# Side-Chain Requirements for a Minibinder Against a Bacterial Single Cache Domain

The site on this bacterial Single Cache domain-containing protein posed a problem of mixed chemistry. Aliphatic and aromatic side chains lay among charged residues and glycine-containing loops, so a binder had to cover nonpolar surface without stranding polar groups away from water.

Target sequence: MKDLVKKQVDEIVAALDAGKKPEDFADAAQKDPYVFIMEAGGKLLVHPTLVGESLKDKAGPVYDEVAKGTPEGAYVRYEWGGANKCTYSRKTKSGLIVGCGYNE

Starting minibinder, 79 residues: GSIFEPLKRLLKLASKKVIEEGNTLIVRAKDLKGVKLSVLEDRYGYLITAGKEYVSLSKKDWIVTFDETKEEYRFTKKQ

The predicted pose of the binder on its target:
Amino acid sequence: MKDLVKKQVDEIVAALDAGKKPEDFADAAQKDPYVFIMEAGGKLLVHPTLVGESLKDKAGPVYDEVAKGTPEGAYVRYEWGGANKCTYSRKTKSGLIVGCGYNE
Amino acid sequence: GSIFEPLKRLLKLASKKVIEEGNTLIVRAKDLKGVKLSVLEDRYGYLITAGKEYVSLSKKDWIVTFDETKEEYRFTKKQ
């Protein structure tokens, strides 16, 4: 699972850095495990159900974990949907954060 | 143990009083204090946040509502 979520995120980061738009990845947000894309300030641009919501405003501790993502990528852990989630989080050149997680 | 006790401890961060009625924890708006209580709901669950602390609940096990008439949050653990 770690390698799967990393590969998904790395491919999308590369595409975004190459000029693709977040909305081009709406299908990736409907898969399991799903991809999400967040602005640095916490607004979700791509997510299965929460597009437009601010993770920083509504779920600050989870935002703090997700925001640890670097240009090199990082695995972060938080609870979501009643489960423990391990998420690979990576920052794009433009400052977007791409994440994909799995339940542990 | 069960997520019930961690949830109750979390709610006490945001409220002067947490009422327990069977499987339901109740927080009235009038009892809320300085630490902000947030409820984020998606298709599969809830994230309940009070300041720096949070509890994640599954919709398989929980119903979370706000009663507009009584002005209270209700956190009910399903049977």

All structures and binding effects described here, however reasonable they appear, were computed rather than measured. Each candidate was compared with the baseline, the best design up to that point, and a mutation was carried forward only where stated.

## 1. R to Y at position 43

Changing R to Y at binder position 43 sent computed binding sharply down. The loop arginine had rested against target T49, whereas the tyrosine variant could not be placed reliably on the target. A rigid ring may have fitted poorly where a flexible, charged chain had lain.

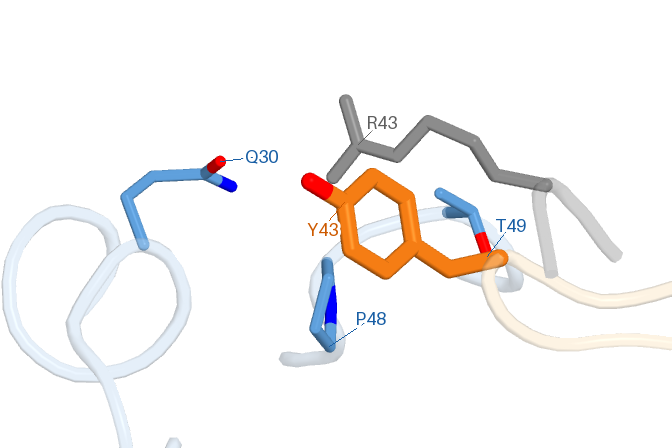
R to Y at position 43, overlaid on the earlier pose, with the old side chain gray, the new one orange and target Q30, P48 and T49 blue. Each close-up shows one of several predicted models, with close polar atoms joined by dashes; the discussion ignores those that don't recur across predictions.

## 2. P to K at position 6

Computed binding went up with P to K at position 6, and this candidate became the baseline. Proline, in the binder's first helix, had made no lasting target contact, while lysine formed a salt bridge with target E79. The gain need not have come from that bridge, since removing proline could itself have benefited the helix.

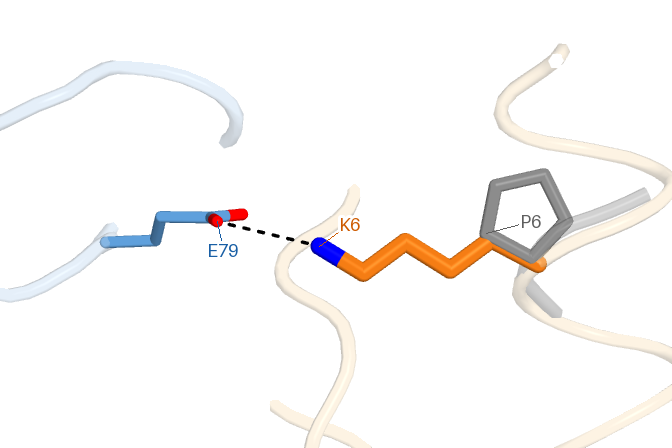
P to K at position 6, shown with target E79.

## 3. L to V at position 47

The mutation of L to V at position 47 raised computed binding and was kept. From the binder's fourth strand, leucine had touched target A59, V62 and W80; valine reached only A59 and W80. The contacts alone did not explain the gain, but a compact, β-branched residue may have suited the strand better.

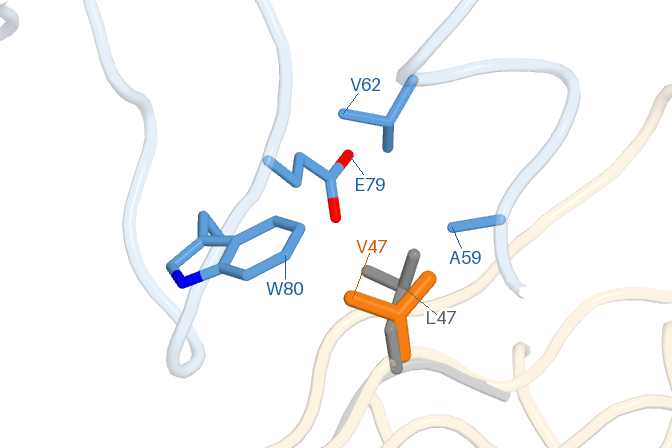
L to V at position 47, with target A59, V62, E79 and W80.

## 4. Y to N at position 54

With Y to N at position 54, computed binding fell steeply. This tyrosine in the binder's fifth strand had lain against target P61, V62 and E79 and hydrogen-bonded to the E79 backbone. Asparagine yielded no dependable bound structure, probably because it offered neither the ring's nonpolar surface nor its reach.

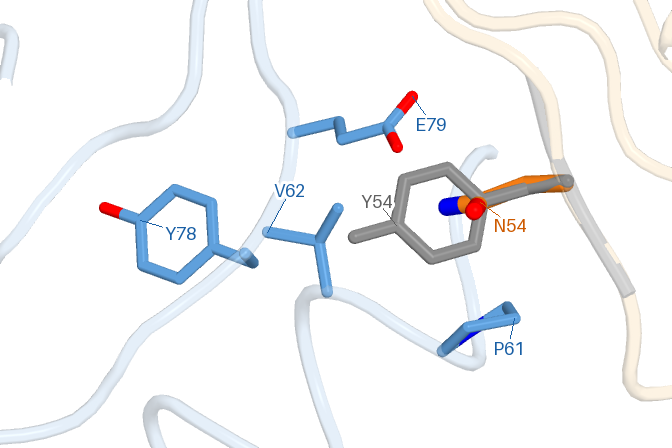
Y to N at position 54, with target P61, V62, Y78 and E79.

## 5. K to N at position 52

Mutating K to N at position 52 left computed binding about level. Both residues only grazed target P61 from a binder loop, which suggested that little depended on lysine's length or charge.

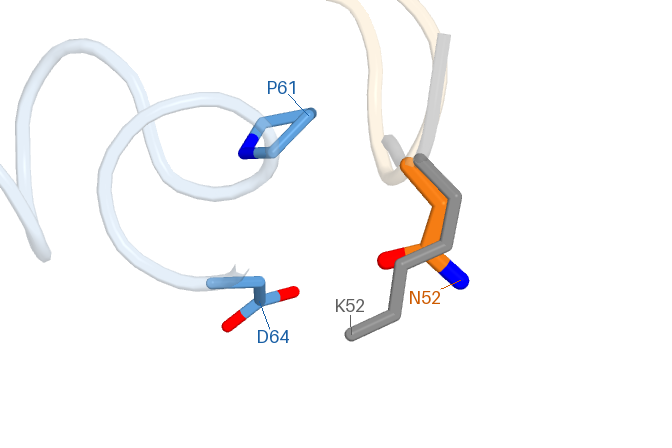
K to N at position 52, shown with target P61 and D64.

## 6. S to G at position 56

A large drop in computed binding followed S to G at position 56. Serine, in the binder's fifth strand, had fitted against target E79 and W80 and hydrogen-bonded to the backbone of W80, G81 and G82. Glycine made only a backbone hydrogen bond to E79, and binder V47 also lost contact with target A59. The small hydroxyl side chain appeared to secure the target's glycine loop, where the backbone supplies the polar partners.

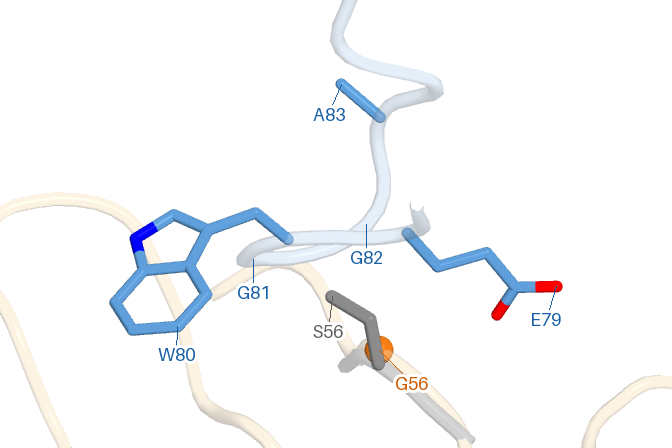
S to G at position 56, with target residues E79 through A83.

## 7. D to K at position 42

Reversing the charge, D to K at position 42, drove computed binding far down. Aspartate in the binder's third strand had contacted target L50 and W80, with a hydrogen bond to W80; with lysine, no convincing complex emerged. A longer, positive side chain presumably could not replace a carboxylate suited to accepting a bond from the indole NH.

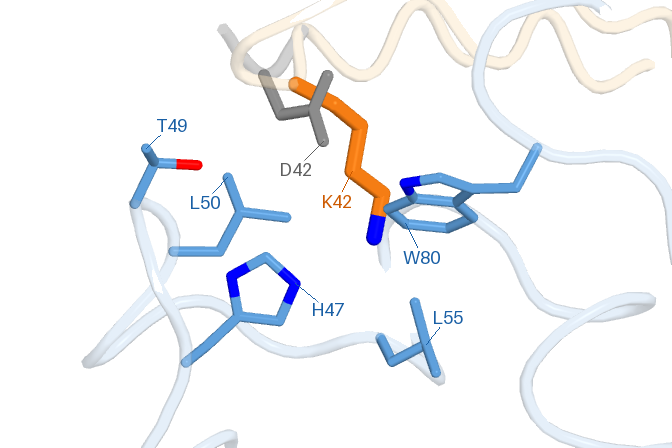
D to K at position 42, overlaid on the earlier pose, with target H47, T49, L50, L55 and W80.

## 8. T to V at position 49

Computed binding went down for T to V at position 49, in the binder's fourth strand. Valine preserved threonine's contact with target P61 and added target A59, but binder V47 lost its own contact with A59. Because threonine and valine are similar in shape, the missing hydroxyl was a plausible cause, as was the shifted packing.

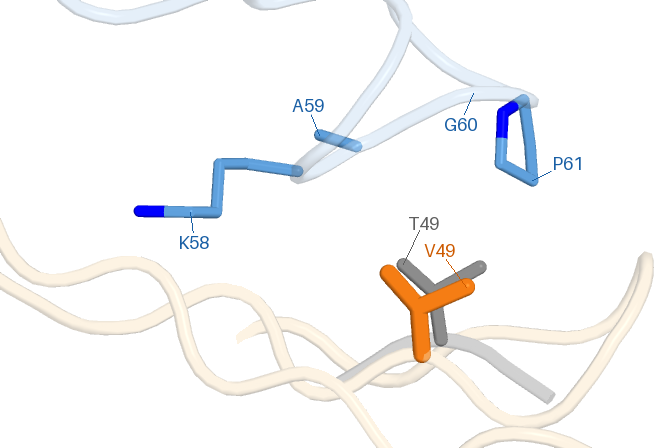
T to V at position 49, with target K58, A59, G60 and P61.

## 9. Y to E at position 44

The candidate carrying Y to E at position 44 showed higher computed binding and became the baseline. Tyrosine in this binder loop had brushed target G81, while glutamate lightly met W80, G81 and K85. Its negative charge may have complemented K85, although no salt bridge was seen.

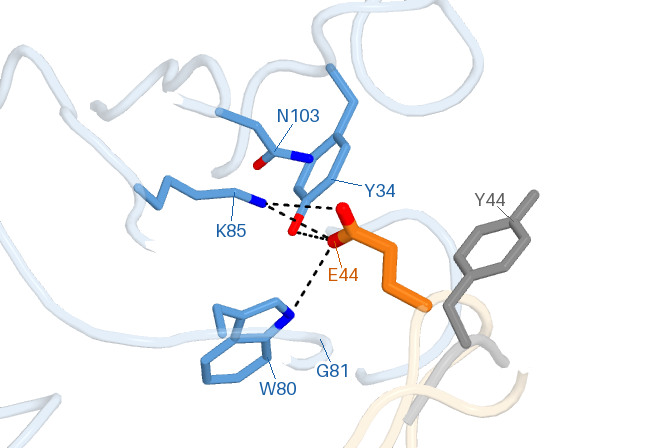
Y to E at position 44, with target Y34, W80, G81, K85 and N103.

## 10. K to R at position 36

Exchanging K for R at position 36 made little difference to computed binding. The binder's loop lysine had skimmed target D57, and arginine held no consistent contact. So marginal an interaction was apparently dispensable.

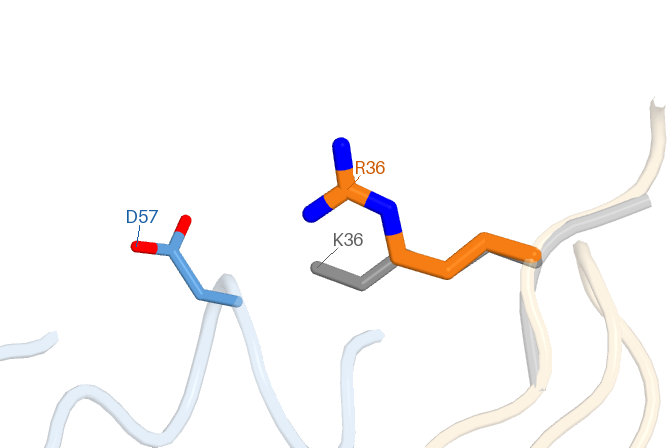
K to R at position 36, shown with target D57.

## 11. E to F at position 53

Computed binding held steady after E to F at position 53. Although adjacent to binder Y54, either residue made only glancing contact with target P61. Neighbouring side chains on a strand point in opposite directions, so the ring probably found little target surface to cover.

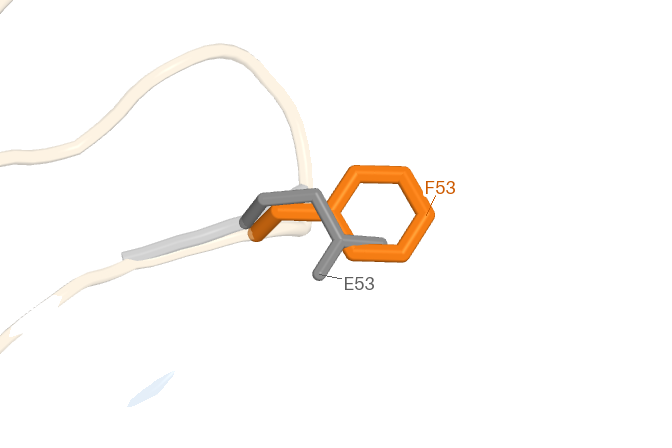
E to F at position 53, with no target residue near enough to be drawn.

## 12. K to E at position 6

The reversal of K to E at position 6 left computed binding essentially unchanged. In this baseline the binder's lysine had only faint contact with target E79, and glutamate had no persistent partner. Tolerance of either charge suggested that the earlier gain owed more to losing proline than to forming a salt bridge.

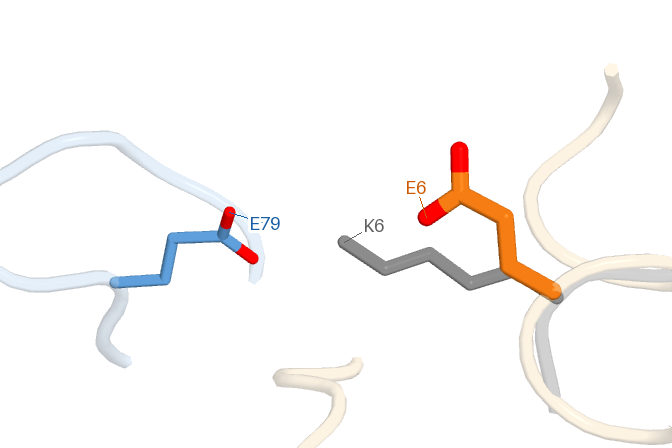
K to E at position 6, shown with target E79.

## 13. E to F at position 44

Changing E to F at position 44 brought computed binding down. The binder glutamate's light contacts with target W80, G81 and K85 dwindled to G81 alone, as with the original tyrosine. Both aromatic residues thus trailed glutamate, consistent with a preference for negative charge near target K85.

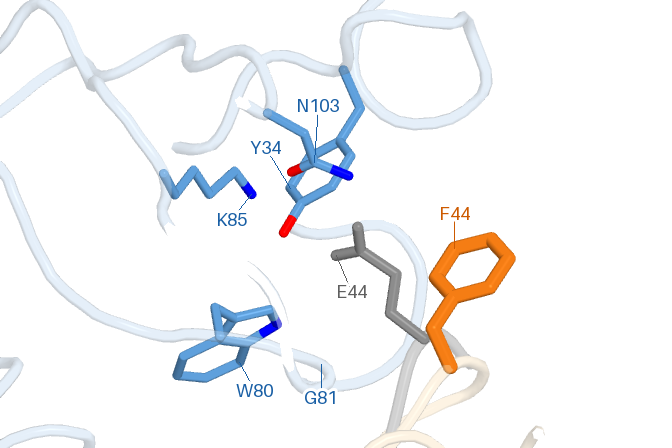
E to F at position 44, with target Y34, W80, G81, K85 and N103.

## 14. S to E at position 38

No clear shift in computed binding accompanied S to E at position 38. Both residues leaned on target K58 from the binder's third strand. Glutamate formed no salt bridge with it, so placing opposite charges together seemed insufficient here.

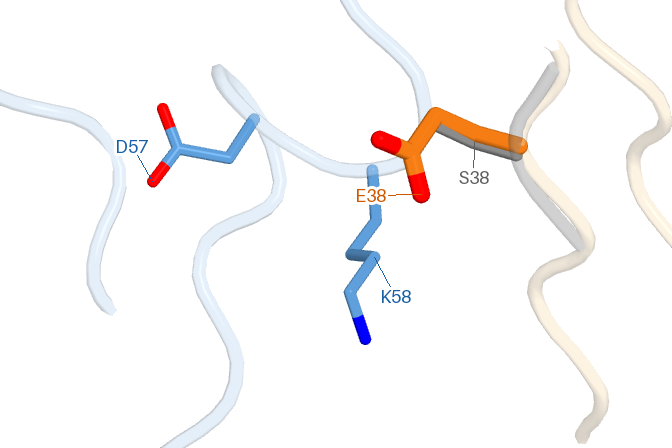
S to E at position 38, shown with target D57 and K58.

## 15. E to D at position 53

After E to D at position 53, computed binding stayed much the same. The shorter acid remained at the fringe of target P61, like glutamate and phenylalanine, again suggesting that this binder side chain contributed little to the interface.

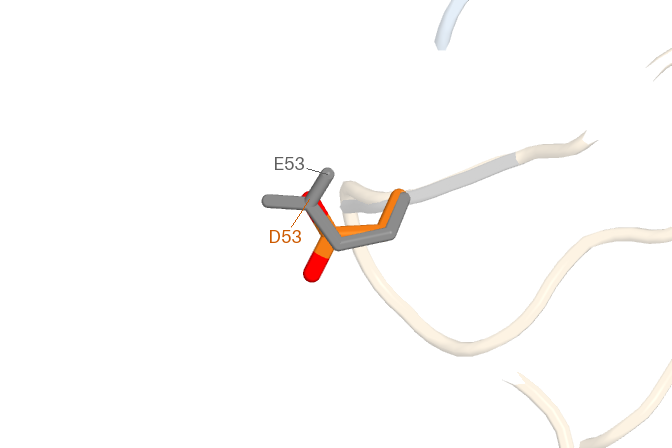
E to D at position 53, with no target residue close enough to appear.

## 16. D to Q at position 42

The mutation of D to Q at position 42 lowered computed binding. Glutamine still lay against target L50 and W80 but lacked aspartate's hydrogen bond to W80. Together with the larger loss for lysine, this pointed to a need for a short, negatively charged acceptor, although length and charge were not tested separately.

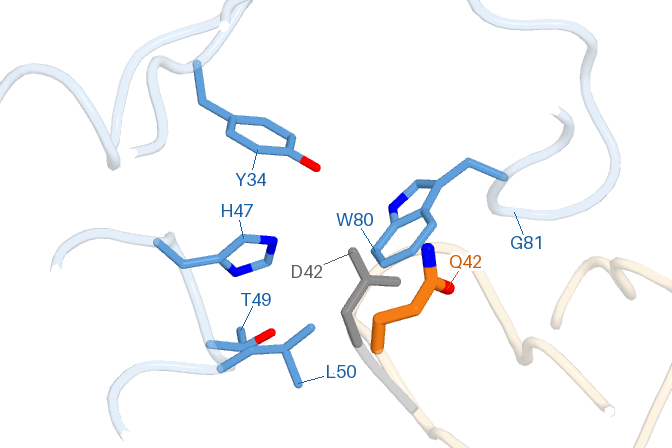
D to Q at position 42, with target Y34, H47, T49, L50, W80 and G81.

## 17. S to M at position 56

Computed binding dropped heavily with S to M at position 56. Serine had bonded to the backbone of target W80, G81 and G82, whereas the methionine variant had no trustworthy placement. Like glycine, methionine lacked the hydroxyl, and its bulk may also have crowded the target loop.

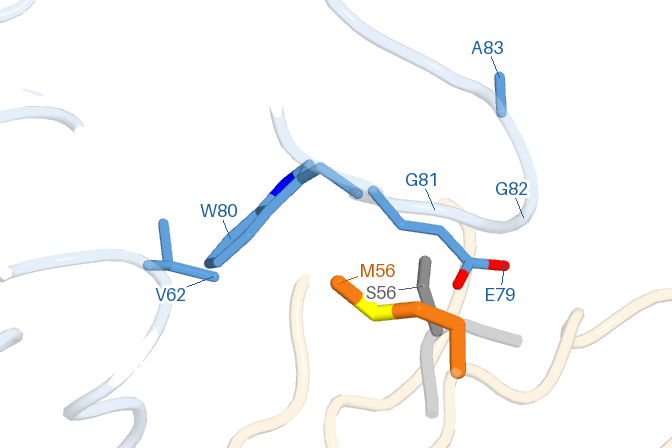
S to M at position 56, with target V62 and E79 through A83.

## The best design and the preferences of the site

The best design was candidate 9, which combined P to K at position 6, L to V at position 47 and Y to E at position 44. Its computed binding stood far above that of the start, and its interface was predicted with confidence.

Final sequence: GSIFEKLKRLLKLASKKVIEEGNTLIVRAKDLKGVKLSVLEDREGYVITAGKEYVSLSKKDWIVTFDETKEEYRFTKKQ

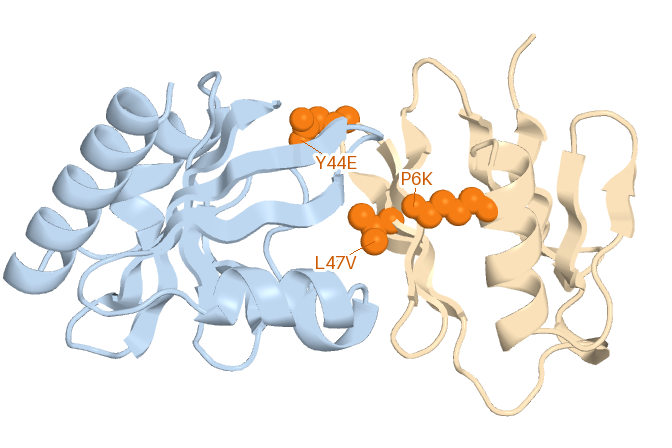
The whole final complex, with the target pale blue, the binder pale orange and side chains that differ from the start as orange spheres.

The binder's third, fourth and fifth strands carried the modelled interface, much of it around target W80. There the predictions favored a short acid at binder position 42 to hydrogen-bond with W80, a compact valine at 47 against target A59 and W80, and serine at 56 to engage the target backbone from W80 to G82. Beside target P61, they favored tyrosine at binder position 54 and threonine at 49, which in the final model also hydrogen-bonded to the backbone of target K58. Binder L40 covered target L50, K58 and W80 but was never varied.

At the binder's periphery, the predictions favored arginine over tyrosine at 43, glutamate over an aromatic ring at 44, and either lysine or glutamate in place of proline at 6. Positions 36, 38, 52 and 53 tolerated the mutations tried. Above all, the predictions argued against a positive charge at 42, tyrosine at 43, a short amide at 54, and either removing or greatly enlarging the side chain at 56.